Minibinder design against Yarrowia lipolytica D-aminoacyl-tRNA deacylase

The target is D-aminoacyl-tRNA deacylase from Yarrowia lipolytica.

Target sequence: MRAVIQRAKSGSVTVDSKIVSQISHGLVVLIGVGHEDTAEDVEKVANKIIKTKLWPSVDGAQQWKQSVLDVGGEVLCVSQFTLFAKVKKGQKPDFHNAAKGPQAKELYDQVLAKIQAALPEGRTVKDGVFGAMMDVALVNDGPVTIQYDTKNDK

Starting binder sequence: DNELLEEIIAILITLKVLKKVLKLLKKDKNLKEGYYLIDIGDYRVVVVIKRKGGKYRIIIKIFKQDGSLFAKAIFTVPSKNQKNQ

Backbone model:
């Protein structure tokens, strides 16, 4: 399972010219489900999103000391099968390793459920519309962009 | 009355989700442990299924759109007695 985790000052998803979800500050996360993914991969990705320390310390003196939970940030997830793109020179992308729609949705929803369970009461994990054409807007804060692949998790 | 109406809604959603979980248990003779997300109207429901000592612990948390906890319920269901039936 692959994730692109982005620290954000703001984020939103628009479908059919209407904002369907938005966050203030926190994380905008693109999630791609592979055809070999299991519940183990769901746990790894959800934990990485929640626990990775991408903010400075409370006093600002040290980098990489606070998680999204520590800073009271929000989480916006978007399904993105194109994270499994294989691109060859002069060819259109190949997505052979991406999970099919029903499998991808099942595991993607399990990631959201695990993130939701880890969030304090009063915060809901945000998402787009699975399988829809979406406009994803964010102001990247930093910038900070992290790539994570559960199959290459050393 | 708003308090009573909200209590009725919480009970109905909880029973709907529990009925679905128990139907799967009866059909499959087991439940897969994990975290599950179900959207019912304007409510987001998180279901946590854990197995301990031949029993399932089913945790149902219901959230409003603003992220506030609307209701929480915990059920313990035998796994091995239903497997033999």
């Amino acid at each position: 399972m692959r994730a692109v985790i982005q620290r954000a000052k703001s984020g939103s998803v628009t479908v059919d010219s209407k904002i369907v979800s938005q966050i203030s500050h926190g994380l905008v996360v693109l999630i791609g489900v592979g055809h070999e993914d299991t519940a183990e991969d769901v746990e790894k990705v959800a934990n990485k999103i929640i626990k990775t320390k991408l903010w400075p310390s409370v006093d600002g003196a040290q980098q990489w000391k606070q998680s999204v939970l520590d800073v009271g940030g929000e989480v916006l997830c978007v399904s993105q099968f194109t994270l499994f793109a294989k691109v060859k020179k002069g060819q259109k992308p190949d997505f052979h390793n991406a999970a099919k729609g029903p499998q991808a949705k099942e595991l993607y929803d399990q990631v959201l459920a695990k993130i939701q369970a880890a969030l304090p009461e009063g915060r809901t994990v945000k998402d787009g519309v699975f399988g829809a054409m979406m406009d994803v807007a964010l102001v990247n804060d930093g910038p900070v962009t992290i790539q994570y692949d559960t199959k290459n998790d050393k | 009355d708003n308090e009573l109406l909200e209590e009725i809604i919480a009970i109905l959603i909880t029973l709907k989700v529990l009925k679905k979980v128990l139907k799967l248990l009866k059909k499959d003779k087991n439940l897969k442990e994990g975290y599950y997300l179900i959207d019912i109207g304007d409510y987001r429901v998180v279901v946590v299924i854990k197995r301990k000592g031949g029993k399932y612990r089913i945790i149902i948390k219901i959230f409003k759109q603003d992220g506030s906890l609307f209701a929480k319920a915990i059920f313990t269901v035998p796994s091995k007695n239903q497997k033999n039936q």

All structures here are computed models, and every effect on binding is a prediction rather than a measurement.

In the first step, L37K in the binder is expected to lower affinity for the target. It puts a charged side chain in place of a hydrophobic one on strand 1. Neither version has a reliable placement on the target, so contacts cannot explain the drop. The starting design remains the baseline, the best design so far, on which each replacement is made.

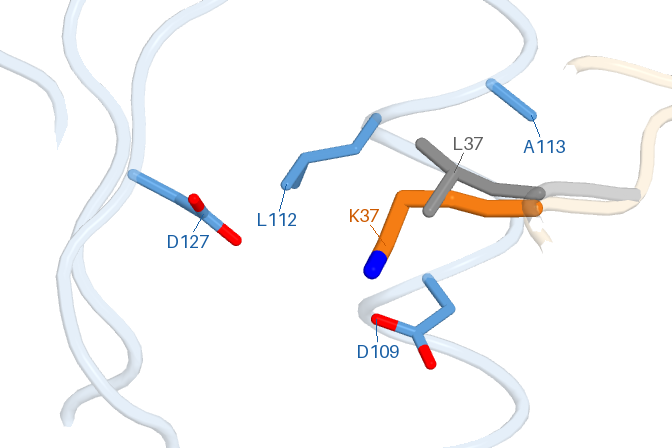
L37K with target Asp109, Leu112, Ala113 and Asp127; close-ups show the old side chain in gray, the new one in orange and target residues in blue. These views use one predicted model apiece and draw its polar contacts as dashes; the description keeps to bonds found in a majority of the models.

In the F63T variant, predicted recognition of the target is poorer than in the baseline. A large aromatic ring on strand 3 gives way to a small polar side chain. Lost hydrophobic surface may matter, but the binder's position is uncertain before and after. The baseline keeps Phe63.

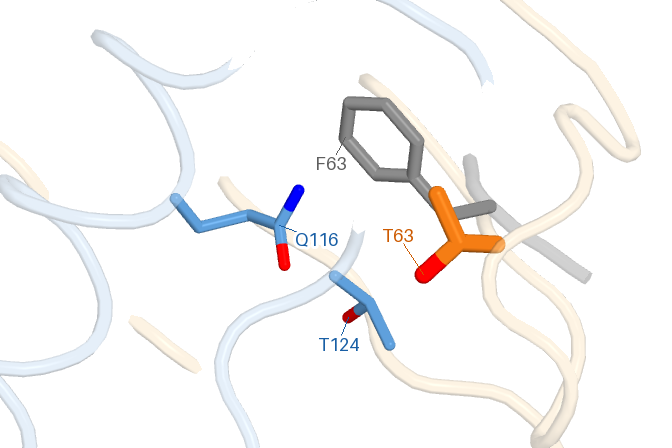
F63T with target Gln116 and Thr124.

For the binder carrying K52R/F63Y, the modeled association with the target is about on par with the baseline. Both replacements are conservative, preserving a positive charge on strand 2 and an aromatic ring on strand 3. No clear binding mode emerges, and neither is kept.

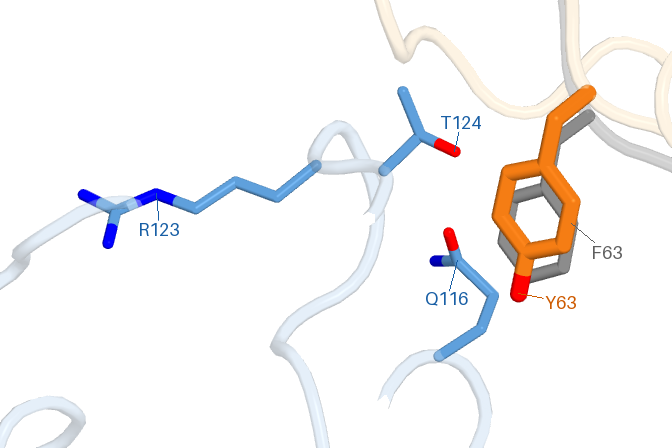
F63Y with target Gln116, Arg123 and Thr124.

Under Y36R, the predicted affinity moves slightly downward. An aromatic residue on strand 1 becomes a long, positively charged one, with no dependable contacts to account for the small loss. The baseline stands.

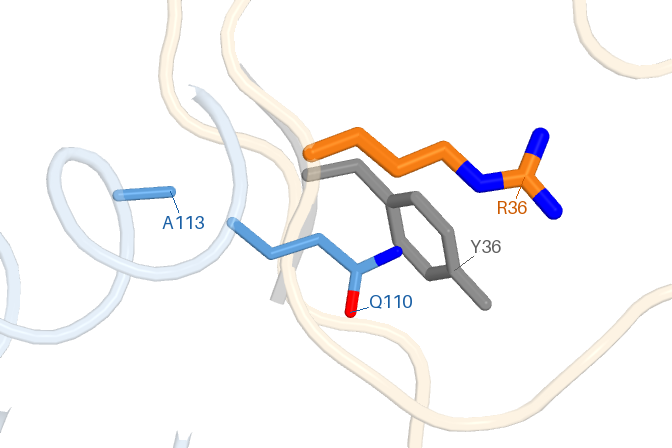
Y36R with target Gln110 and Ala113.

Against the baseline, Y35V/L37I is predicted to give a poorer binder. Both new residues are beta-branched, which generally suits a strand, but strand 1 loses a ring and a hydroxyl. The docking remains unresolved and the two effects cannot be separated. The pair is dropped.

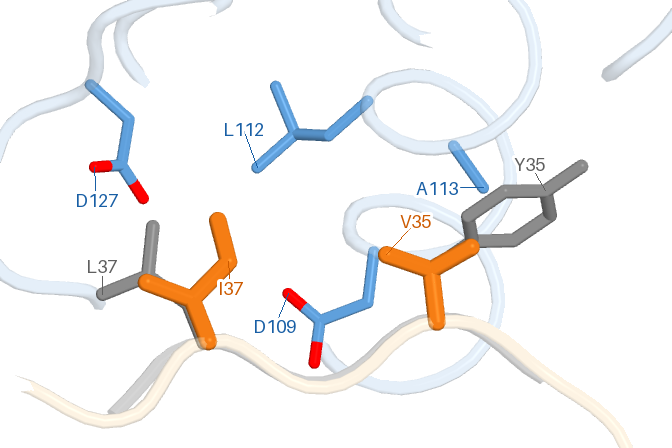
Y35V/L37I, with the old binder overlaid on the new pose, and target Asp109, Leu112, Ala113 and Asp127.

F63S/G67Q weakens predicted binding. It removes the ring from binder position 63 and adds a polar side chain at the flexible glycine of strand 4. The result resembles that of F63T, although either replacement could be responsible and there is no trustworthy interface to inspect. Neither is carried forward.

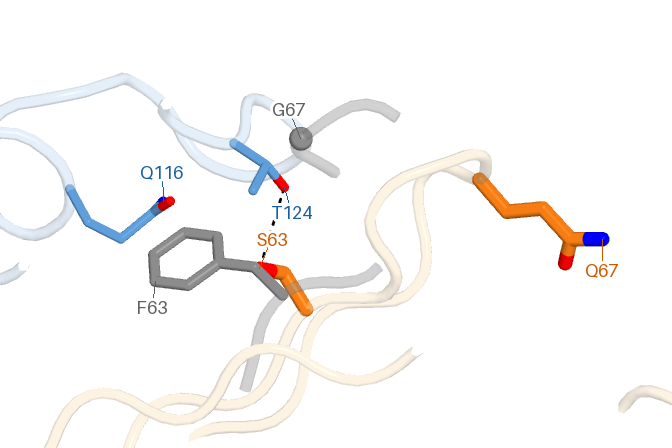
F63S/G67Q, with the old binder overlaid on the new pose, and target Gln116 and Thr124.

K29P/F70L in the binder is expected to lower affinity for the target. Proline removes a charge and restricts the backbone of a loop, while leucine replaces a ring on strand 4. With the binder still not reliably placed, the cause is unknown, and the baseline is unchanged.

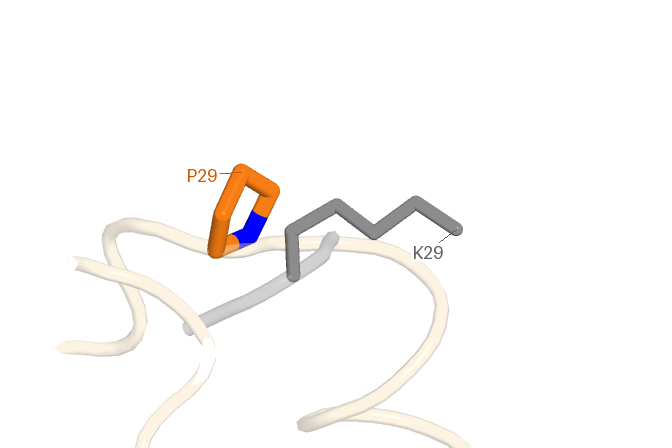
K29P, with the old binder overlaid on the new pose and no target residue near enough to draw.

In the Y35E variant, computed recognition of the target is poorer than in the baseline. Strand 1 trades an aromatic side chain for a carboxylate. Together with Y35V/L37I, this suggests that binder Tyr35 is useful, though these models are too uncertain to show why. The tyrosine stays.

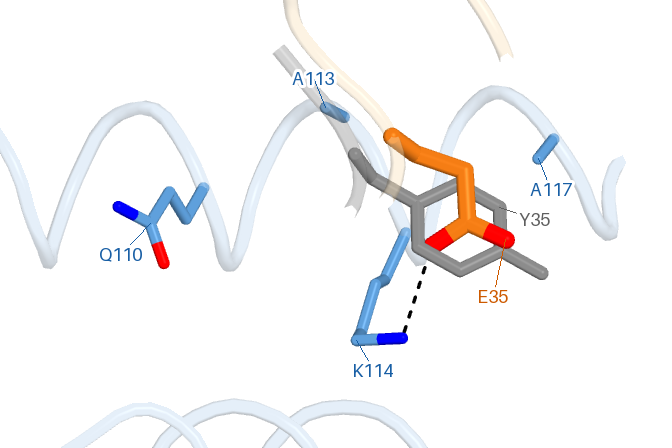
Y35E with target Gln110, Ala113, Lys114 and Ala117.

For the binder carrying E33K/Y36K, the predicted association with the target is strongly favored over the baseline. The binder now takes a defined position. On its strand 1, Lys36 forms a salt bridge with Glu106 on a target helix, and Lys33 grazes target Glu43.

Both lysines face acidic residues, so better charge matching is a plausible reason, and removing binder Glu33 may also relieve repulsion. Neither replacement can be credited alone. Since Y36R was slightly unfavorable, a positive charge at position 36 is apparently not the whole explanation. E33K/Y36K becomes the baseline.

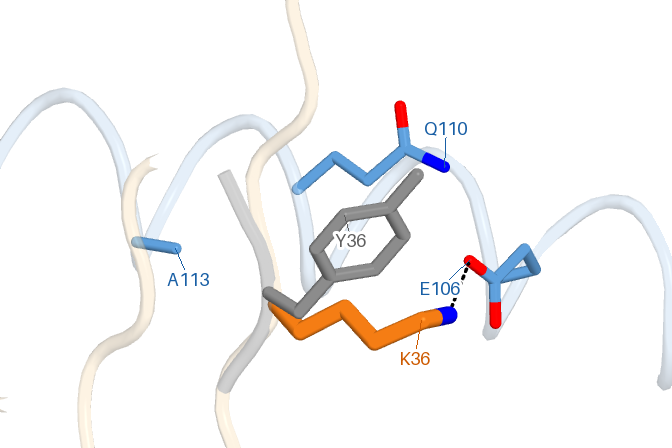
Y36K with target Glu106, Gln110 and Ala113.

Under Y35V, the predicted affinity moves sharply downward. In the baseline, binder Tyr35 hydrogen bonds to target Glu43 and Lys114 and rests against both, as well as Gln110. Valine is much shorter and has no hydroxyl, so it probably cannot span these helical residues. The variant loses its defined placement and is discarded.

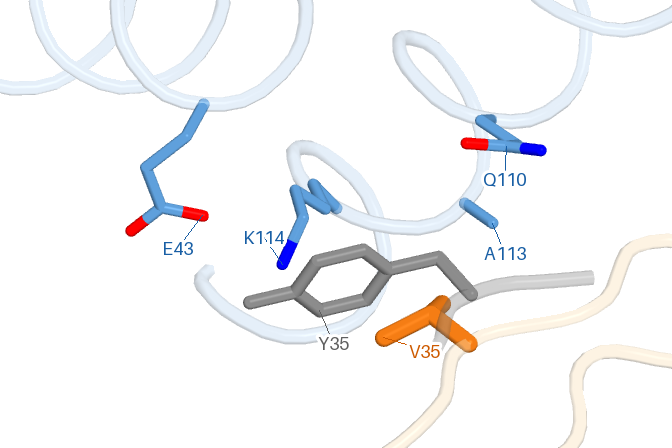
Y35V with target Glu43, Gln110, Ala113 and Lys114.

Against the baseline, Y35D is predicted to give a far poorer binder. Aspartate could in principle pair with target Lys114, but it lacks the ring's packing surface and may be repelled by target Glu43. No reliable binding mode remains. With valine, glutamate and aspartate all disfavored, the position seems to need tyrosine's combination of reach, flat surface and hydrogen bonding. Tyr35 is retained.

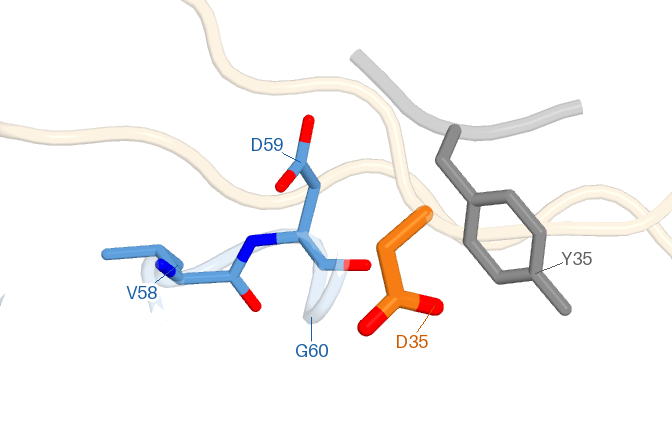
Y35D, with the old binder overlaid on the new pose, and target Val58, Asp59 and Gly60.

R44K/F63Y greatly weakens modeled binding. In the baseline, binder Arg44 on strand 2 makes a salt bridge with target Asp127, and binder Phe63 lies against target Gln116 and Thr124. The variant no longer docks convincingly. Lysine keeps the charge but lacks arginine's broad guanidinium group, while tyrosine adds a hydroxyl that needs room and a partner. F63Y was tolerated alongside K52R, but that binder had no defined interface, so either replacement may be responsible here. Both are dropped.

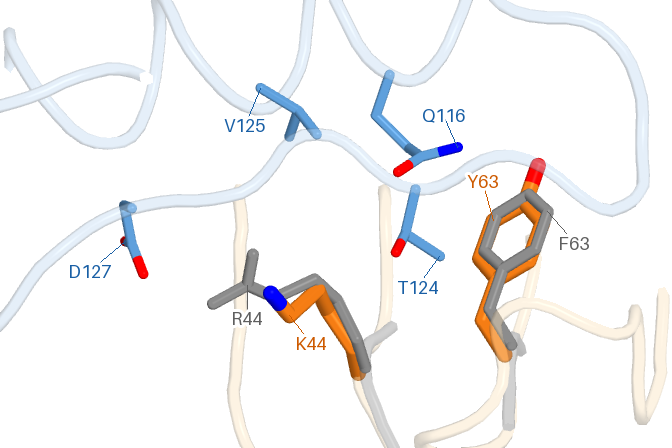
R44K/F63Y with target Gln116, Thr124, Val125 and Asp127.

D66H in the binder is expected to raise affinity for the target. Asp66, in a binder loop, has no consistent contact with the target, whereas His66 lightly brushes target Val20, Ser21, Thr124 and Lys126. The larger, mostly neutral ring may fit this edge of the site better than a carboxylate, though such faint contacts explain the gain only in part. D66H joins the baseline.

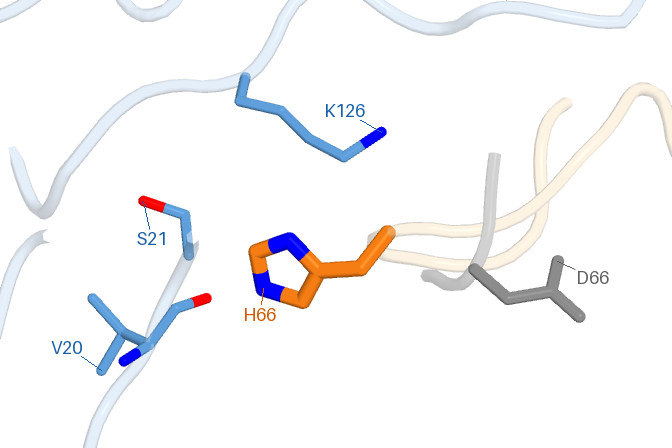
D66H, with the old binder overlaid on the new pose, and target Val20, Ser21 and Lys126.

In the G67N variant, predicted recognition of the target is slightly improved over the baseline. Binder Gly67 only skims target Thr124, while Asn67 makes similarly light contact with Gly122, Thr124 and Lys126. Next door, binder His66 gains backbone hydrogen bonds to target Thr124 and Lys126. The asparagine may therefore act indirectly, settling the binder's loop against the target's. G67N is carried forward.

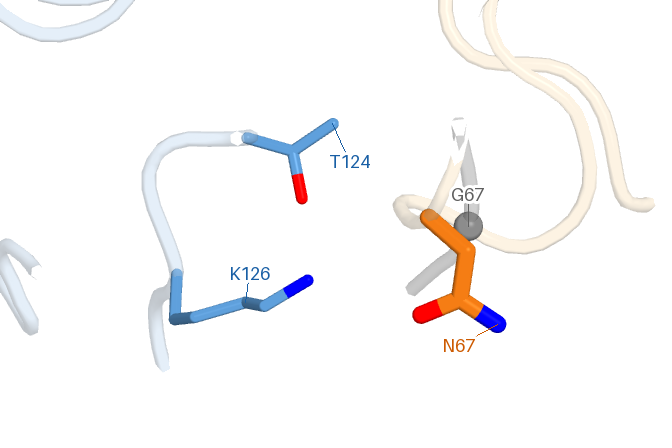
G67N with target Thr124 and Lys126.

For the binder carrying Y35T/N67T, the computed association with the target is strongly disfavored relative to the baseline. The binder's placement becomes uncertain. Threonine is probably too short to reproduce the bonds from binder Tyr35 to target Glu43 and Lys114, consistent with the other replacements there. Its branched side chain may also suit position 67 less well than glycine or asparagine, but this step cannot separate the two effects. The baseline stands.

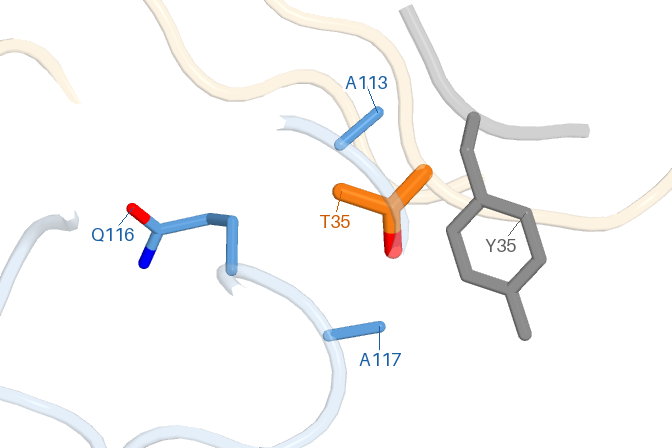
Y35T, with the old binder overlaid on the new pose, and target Ala113, Gln116 and Ala117.

Under H66D, the expected affinity moves far downward. The restored aspartate has no lasting target contact, and the backbone hydrogen bonds to target Thr124 and Lys126 disappear. Target Glu121 also loses its salt bridge with binder Lys61 and its packing with binder Lys61 and Leu69. Binder Lys33 gains a salt bridge with target Glu43, and binder Asn67 presses against Thr124 and Lys126, but these evidently do not compensate. Position 66 seems to influence how the wider binder surface sits on the target. His66 stays.

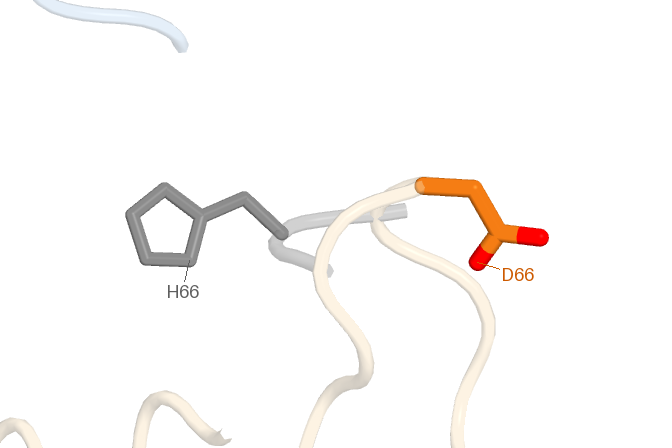
H66D, with the old binder overlaid on the new pose and no target residue near enough to draw.

Against the baseline, F63E is predicted to give a far poorer binder. The ring that lies against target Gln116 and Thr124 becomes a flexible acid, and the model no longer finds a dependable placement. Lost packing and the cost of partly burying a charge are likely reasons, and the former also fits the results with threonine and serine. The replacement is not kept.

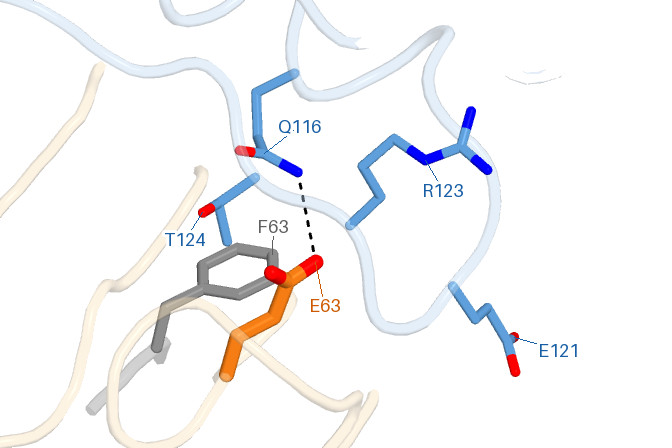
F63E with target Gln116, Glu121, Arg123 and Thr124.

The best design overall carries E33K/Y36K/D66H/G67N. It is predicted to bind far better than the starting design, and its interface is modeled with moderate confidence.

Final binder sequence: DNELLEEIIAILITLKVLKKVLKLLKKDKNLKKGYKLIDIGDYRVVVVIKRKGGKYRIIIKIFKQHNSLFAKAIFTVPSKNQKNQ

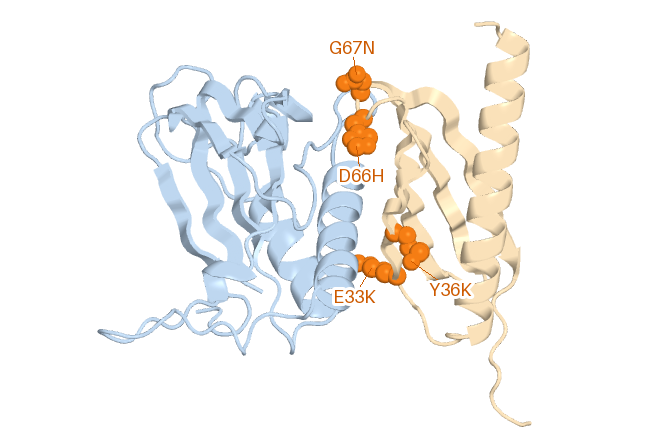
The whole final complex, with the target in pale blue, the binder in pale orange and side chains that differ from the start as orange spheres.

The predictions favor a binder whose strands cover the target's helical surface from Glu106 to Gln116 and the following loop, with positive side chains facing the acidic residues. Binder Lys36 pairs with target Glu106, Arg44 with Asp127, and Lys61 and Lys72 with Glu121. The lysines at binder positions 33 and 36 are supported only as a pair.

For packing, the models favor tyrosine at binder position 35, bridging target Glu43 and Lys114, and phenylalanine at 63, against target Gln116 and Thr124. Aliphatic residues fill out the surface: binder Leu37 meets target Asp109 and Leu112, Val46 meets Ala113 and Gln116, and Leu69 meets Glu121. The roles of binder Val46, Lys61, Leu69 and Lys72 rest on modeled contacts alone. Beside the target loop, histidine is preferred at binder position 66, with a slight further benefit from asparagine at 67.

The predictions argue against short or acidic side chains at binder positions 35 and 63, lysine at 37 and aspartate at 66. They also disfavor R44K/F63Y, so preserving charge and aromatic character is not always enough to preserve this modeled interface.